Mutating a helical minibinder against a phage protein

The starting design is a helical minibinder of 73 residues that lays its second helix across the surface of a phage protein. The target sequence used here may be just one domain of that protein.

Target: MINFDVQKELGYYSDEEAAGPIEMHHIVYRSHGGVDHFYSKIALPAGFHKGNRGPHLNKKTDKALKEAMQKELFAAFQEFATYDINAILTILQPENKRSREKICRQMEKTKNIAGEYKAEDIVRTLMGGRLH

Starting design: MLSEEERERLLREIDEFYERLRAANLSEAALFRVMRLLAMAYVYLYYREGEKALEYFEQAERAFEEAVRRPRR

Co-folded model of the target and the binder:
Amino acid sequence: MINFDVQKELGYYSDEEAAGPIEMHHIVYRSHGGVDHFYSKIALPAGFHKGNRGPHLNKKTDKALKEAMQKELFAAFQEFATYDINAILTILQPENKRSREKICRQMEKTKNIAGEYKAEDIVRTLMGGRLH
Amino acid sequence: MLSEEERERLLREIDEFYERLRAANLSEAALFRVMRLLAMAYVYLYYREGEKALEYFEQAERAFEEAVRRPRR
């Protein structure tokens, strides 16, 4: 889950927006190549999540969350220029075997001659194939 | 440079710490901070950089103890 304070960055919730249970929003939709890992989601109250300021109905909110996720991913992959697949999986902590396998398949297309992955290519892949 | 035995022992200590971390009821911000440090400890240990791994693990332990002592919402 990314470290992004929605109320600090996007303004306080209204009573309606704060209502309902907490929902986990997938920042990169699974239909766009999103995978379940430590950085893939943010907890949002249901009223905000599905409301007019939420990421589904508001492009500015969606963009802000994607930019925040991308920033967190670059920070997570800043220590080395390239990573092998085991290091990538260790950093991401995929939620299950299916997510782990999907990450491996997605990354394979970007592998360099040495069998390693450049930090930017890793982040681009996790962001659904493009940087935001 | 750690021996293989020392590396295996440190890995077990980190795994045991991870279980304590999962069991703690930390705020999301505190959990995020500790998990980032712990992930780097694992990565450095995987690359056999034992001193760096220990530095990150010790930072994760300190962050965890601070969070447990003064939990935040």
């Amino acid at each position: 889950m990314i470290n992004f304070d929605v109320q600090k960055e996007l303004g306080y919730y209204s009573d309606e927006e704060a209502a309902g249970p907490i929902e986990m929003h997938h920042i990169v939709y699974r239909s766009h190549g999103g995978v379940d890992h430590f950085y893939s989601k943010i907890a949002l109250p249901a009223g905000f999540h599905k409301g007019n300021r939420g990421p589904h109905l508001n492009k500015k909110t969606d963009k802000a969350l994607k930019e925040a996720m991308q920033k967190e991913l670059f920070a997570a992959f800043q220590e080395f220029a390239t990573y092998d697949i085991n290091a990538i999986l260790t950093i991401l902590q995929p939620e299950n075997k299916r997510s782990r396998e999907k990450i491996c398949r997605q990354m394979e297309k970007t592998k360099n001659i040495a069998g390693e992955y450049k930090a930017e290519d890793i982040v681009r892949t996790l962001m659904g194939g493009r940087l935001h | 440079m750690l021996s293989e035995e020392e590396r295996e022992r440190l890995l077990r200590e980190i795994d045991e710490f991870y279980e304590r971390l999962r069991a703690a009821n930390l705020s999301e911000a505190a959990l995020f901070r500790v998990m980032r440090l712990l992930a780097m400890a694992y990565v450095y240990l995987y690359y056999r950089e034992g001193e760096k791994a220990l530095e990150y693990f010790e930072q994760a332990e300190r962050a965890f103890e601070e969070a447990v002592r003064r939990p935040r919402r």

All the structures and effects that follow are computed by a structure prediction model, and real binding could differ.

At the start of helix 2, the binder's E28 rests on target M1, its F32 sits among target M1, I2, N3, F38 and Y39, and its M35 leans on target F38. Next, binder R36 forms a salt bridge with target E72. Binder M40 and Y44 meet target E79, while Y42 and V43 lie against target T90. At the far end, the binder's Y46 and Y47 reach the target around D84. Each variant is built on the incumbent, the best design so far, and compared with it.

The first variant combines F32E, R36K and M40T, all on helix 2. F32 packs around target F38 and Y39, R36 pairs with target E72, and M40 lies on target E79. Predicted affinity falls, and the starting design stays. The model cannot place the variant reliably, so there are no new contacts to read. A glutamate at 32 may be repelled by target E72, and lysine and threonine may not reach as well as the residues they replace, but these effects cannot be separated.

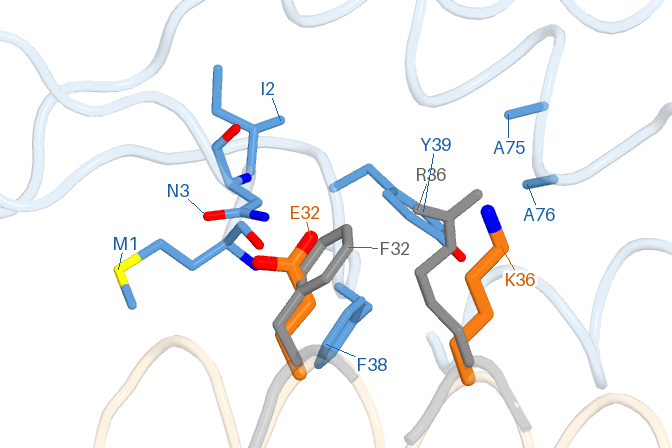
F32E and R36K, overlaid on the earlier pose near target F38, Y39, A75 and A76, with old side chains gray, new ones orange and target residues blue. In every panel, a dashed line is a polar contact in that particular model; the text counts only contacts that most of the models share.

Y18R and L31E come next. Y18, on helix 1, only grazes target Q93, and L31, on helix 2, has no stable partner. The result is a predicted gain, and both mutations are carried forward. Neither new side chain makes a lasting contact with the target, so the contacts do not explain it. In this new incumbent, binder Y56 on helix 3 is seen hydrogen bonding to target E79.

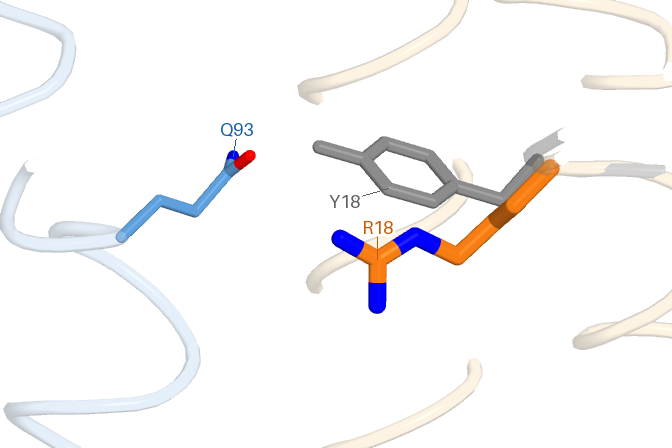
Y18R beside target Q93.

Another variant makes A29L, R36I and Y47M along helix 2. A29 brushes target N3, and R36 holds the bridge to target E72. Y47 packs against target F80, D84 and A87 and hydrogen bonds to the backbone of D84. The predicted effect is strongly negative, and the incumbent stands. No dependable binding mode emerges. Isoleucine cannot pair with a carboxylate and methionine lacks the tyrosine hydroxyl, so polar contacts are probably lost at two separate places.

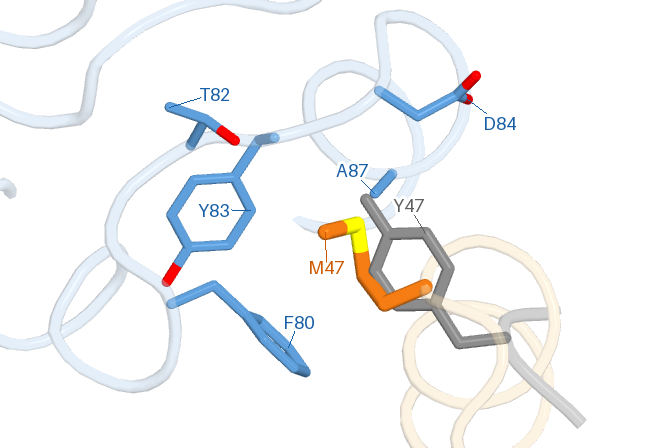
Y47M with target F80, D84 and A87.

F32Y, M35F and Y56W each bring in a larger aromatic side chain. F32 currently touches target I2, N3, F38, Y39 and E72, M35 rests on target F38, and Y56 hydrogen bonds to target E79. This variant underperforms in silico and is dropped. Y32 gains a hydrogen bond to target E72 but leaves I2 and Y39, and F35 reaches target Q93 as well as F38. W56 hardly meets E79. Elsewhere, the R36 salt bridge disappears, as does the hydrogen bond from Y46 to target D84. Y32 may be competing with R36 for E72, and the new contacts apparently do not repay the lost ones.

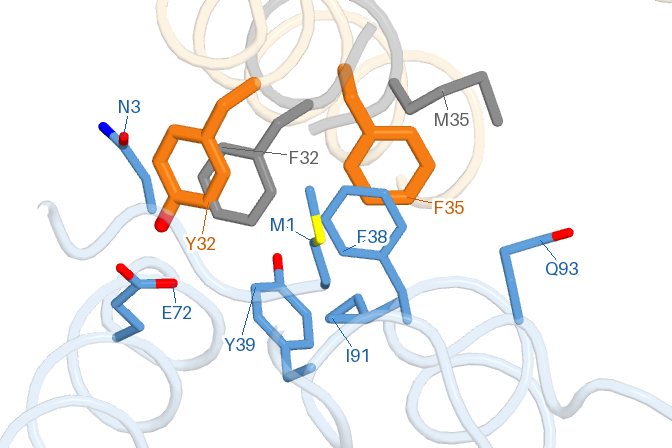
F32Y and M35F among target N3, F38, E72 and Q93.

In V43I with Y56R, the valine being replaced nestles against target A87, T90 and I91, and the tyrosine is the one bonded to target E79. The pair is predicted to bind far more weakly and is not kept. Its placement on the target is uncertain. Isoleucine adds only one carbon, and arginine could in principle pair with a glutamate, so both changes look reasonable on paper. Position 43 may have little spare room, or arginine may fail to reproduce the tyrosine's geometry.

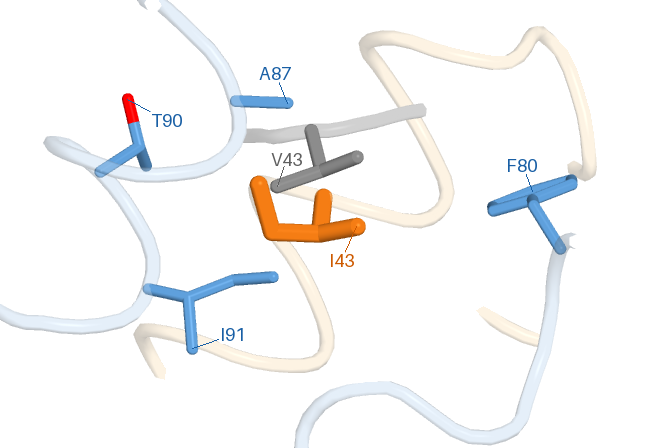
V43I against target F80, A87, T90 and I91.

R36I returns, now with A39R one helical turn along. R36 is the partner of target E72, while A39 sits just at the edge of contact with target T90, I91 and Q93. Predicted affinity falls sharply, leaving the incumbent in place. The model finds no convincing complex. An arginine at 39 evidently does not make up for the one removed at 36, and it may be too long for a position facing target I91.

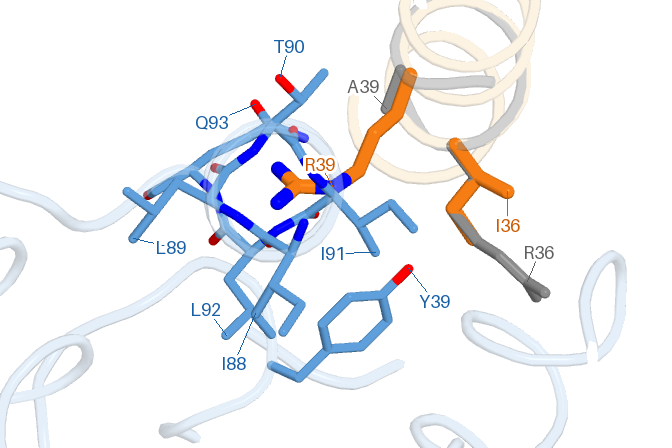
A39R and R36I, superimposed on the earlier pose near target Y39, T90, I91 and Q93.

The next variant carries A39L, Y44Q and Y47F. A39 lies close to target I91. Y44 packs on target E79 and F80 and hydrogen bonds to E79, and Y47 covers target F80 and A87 while bonding to the D84 backbone. A large predicted loss follows, and the mutations are discarded. With no trustworthy pose, the cause is a matter of inference. Glutamine can hydrogen bond but has no ring to set against F80, phenylalanine keeps a ring without its hydroxyl, and leucine may crowd the space at 39.

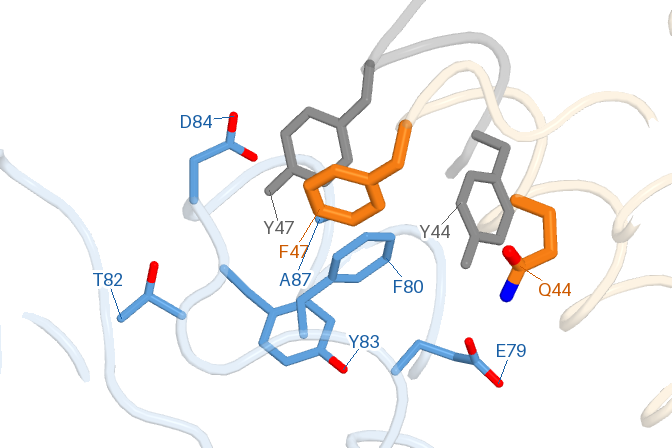
Y47F and Y44Q near target E79, F80, D84 and A87.

F32M, R36L and V43Q run down the contact face of helix 2. They replace the ring beside target F38, the charge paired with target E72, and the valine on target A87, T90 and I91. The variant badly underperforms in silico and is set aside. It has no well-defined position on the target. Besides giving up the salt bridge, it puts a polar amide against a largely nonpolar patch, where shedding water is likely to be costly.

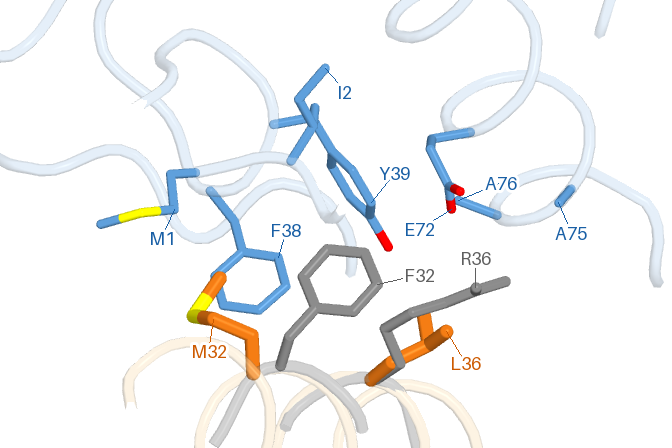
F32M and R36L, laid over the earlier pose with target F38, Y39, E72 and A76.

R36L is also tried with Y46F and Y56N. All three original residues make polar contacts with the target: R36 with E72, Y46 with D84 and N86, and Y56 with E79. Here too the predicted effect is strongly negative, and nothing is carried forward. The model does not settle on a complex. Leucine and phenylalanine cannot make those bonds, and asparagine is probably too short to stand in for tyrosine, though the share of each is unknown.

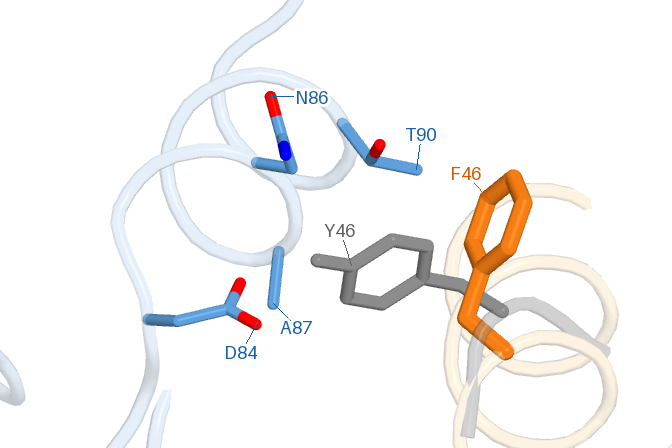
Y46F, overlaid on the earlier pose beside target D84, N86, A87 and T90.

M35F, Y44K and Y47N change the methionine on target F38 and both tyrosines that pack on target F80. This combination is predicted to bind much more weakly, so the incumbent remains. No reliable pose is available. A lysine at 44 might have paired with target E79, but taking both rings away from F80 plausibly costs more than that charge can return.

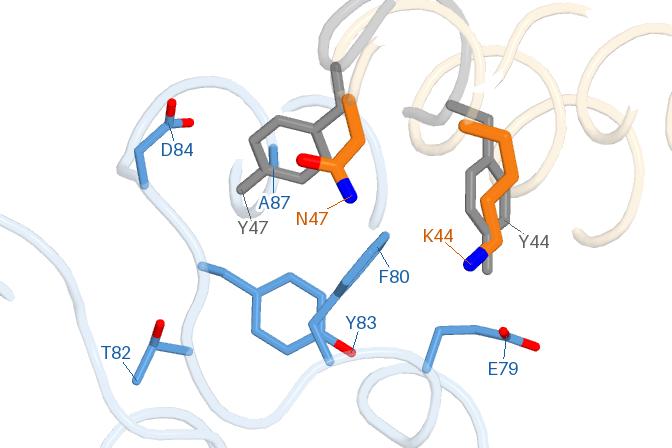
Y47N and Y44K, superimposed on the earlier pose near target E79, F80 and D84.

A39H and M40W alter neighbors in the middle of helix 2, where the alanine skims target T90, I91 and Q93 and the methionine lies on target E79. Predicted affinity falls steeply, and the pair is rejected. The binder can no longer be placed with any assurance. Two rigid rings in the center of the interface may simply prop the helix away from the target.

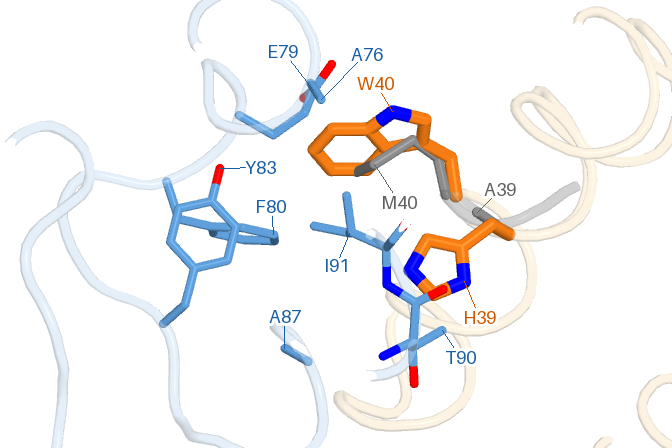
A39H and M40W, laid over the earlier pose among target A76, E79, F80 and I91.

E28S, Y42E and Y47R lie toward the margins of the interface. E28 touches target M1, Y42 packs on target T90, and Y47 contacts target F80, D84 and A87. This variant outperforms the incumbent in silico and takes its place with all three mutations. S28 lightly brushes the target's N-terminus, E42 still packs on T90, and R47 keeps only F80. Y46 loses its hydrogen bonds to target D84 and N86, while R18 now packs on target Q93 and A39 on target I91. The binder seems to settle toward I91 and Q93, although no single mutation can be credited. The bonds around D84 prove dispensable here, so their loss need not explain the earlier results with mutations at 46 and 47.

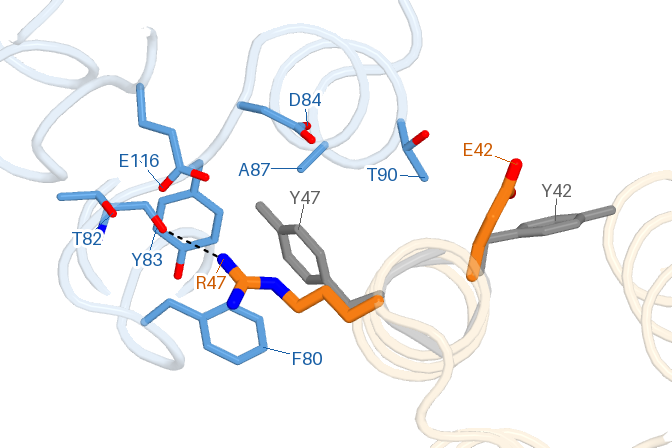
Y47R and Y42E with target F80, D84, A87 and T90.

On this background come R18N and A29Y. R18 now lies against target Q93, and A29 makes only glancing contact with target N3. The outcome is a predicted loss, and neither is kept. Y29 does pack on N3, and R36 picks up target Y39, but N18 has no stable partner and A39 comes off target I91. The shorter side chain at 18, or the added bulk at 29, may undo the closer fit around I91 and Q93.

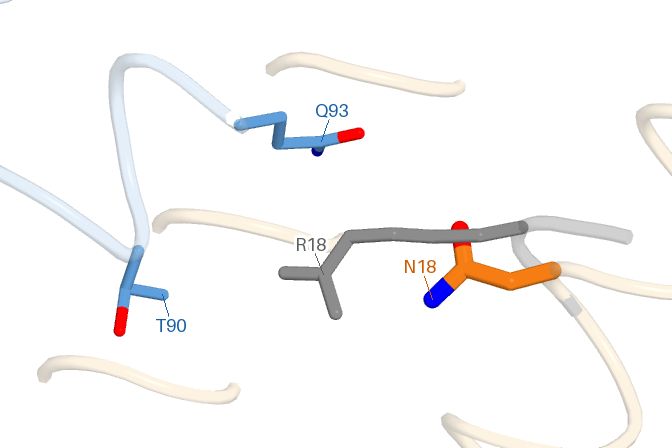
R18N near target T90 and Q93.

R36V and Y44K address the binder's contacts with two target glutamates. R36 bridges to E72 and now also packs on target A75 and A76, while Y44 bonds to E79 and packs on F80. The variant is predicted to bind far more weakly, and the incumbent holds. Again the model offers no credible pose. Valine has neither the charge nor the reach of arginine, and lysine lacks the flat face of tyrosine, so both sites probably suffer.

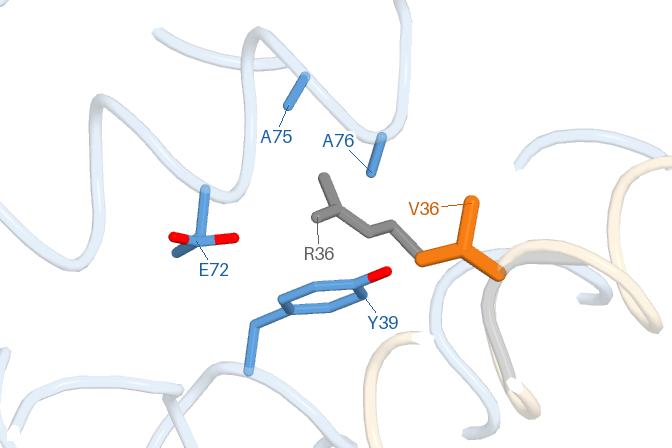
R36V, overlaid on the earlier pose with target Y39, E72, A75 and A76.

N25L and F32K follow. N25 sits in the loop before helix 2 with no regular target contact, and F32 packs on target I2, N3, F38, Y39 and E72. Predicted affinity rises markedly, and this becomes the incumbent. L25 also stays clear of the target, while K32 packs on just F38 and E72. Y56 adds packing on target E79, and V43 loses touch with target I91. Lysine may suit this spot because its aliphatic stem can lie on F38 with its charge near E72, though no salt bridge is seen. That would fit the poorer results of the variants with glutamate, tyrosine or methionine here, but those had other mutations, and L25 could contribute indirectly.

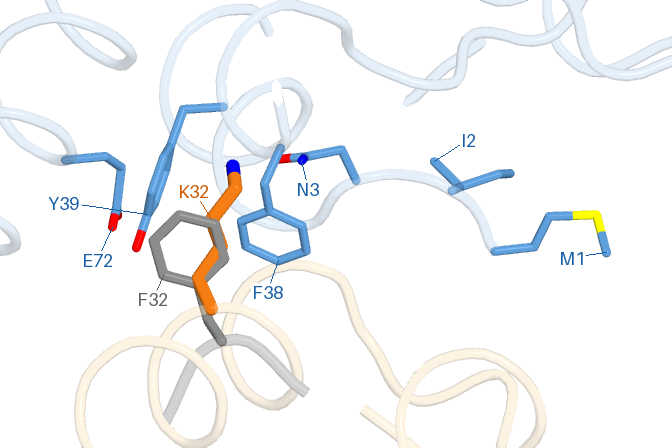
F32K among target N3, F38, Y39 and E72.

M40Y and V43W enlarge two central residues. M40 packs on target E79 and I91, and V43 on target F80, A87 and T90. There is a large predicted loss, and the incumbent is retained. The variant cannot be docked with confidence. As with the earlier enlargements at these positions, the likely trouble is too much volume where the surfaces already meet.

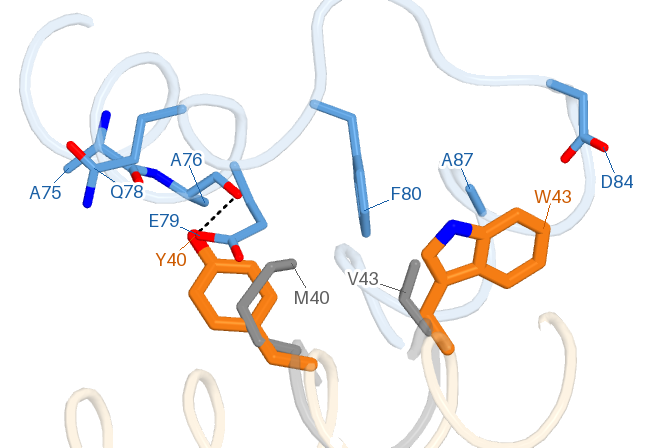
V43W and M40Y near target A76, E79, F80 and A87.

The best design overall is therefore the one from the N25L and F32K variant. It carries Y18R, N25L, E28S, L31E, F32K, Y42E and Y47R, has a confidently modelled interface, and is predicted to bind far more tightly than the start. In this complex, binder E31 also packs on target F38.

Final design: MLSEEERERLLREIDEFRERLRAALLSSAAEKRVMRLLAMAEVYLYRREGEKALEYFEQAERAFEEAVRRPRR

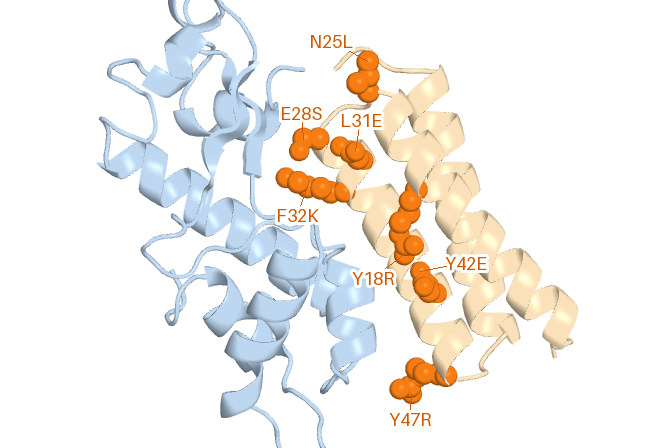
The whole final complex, with the target pale blue, the binder pale orange and the side chains that differ from the start as orange spheres.

For this target, the predictions favor a helix that serves two glutamates and fits snugly over the nonpolar surface near them. Target E72 is best met by an arginine at binder position 36, with a lysine alongside at 32 and a methionine at 35 sharing target F38 with that lysine. Target E79 favors tyrosines at 44 and 56, which supply both hydrogen bonds and packing, with Y44 also covering F80. In the center, facing target F80, A87, T90 and I91, the preferred set is a small alanine at 39, a flexible methionine at 40 and a compact valine at 43.

The margins accept long charged side chains, such as arginine at 18 against target Q93, glutamate at 42 on T90 and arginine at 47 on F80, and hydrogen bonds to target D84 and N86 appear optional. The predictions argue against replacing R36, Y44 or Y56 and against adding bulk at 39, 40 or 43. Every variant that did so fared worse, but none changed just one residue, so these preferences rest on recurring patterns and remain inferences.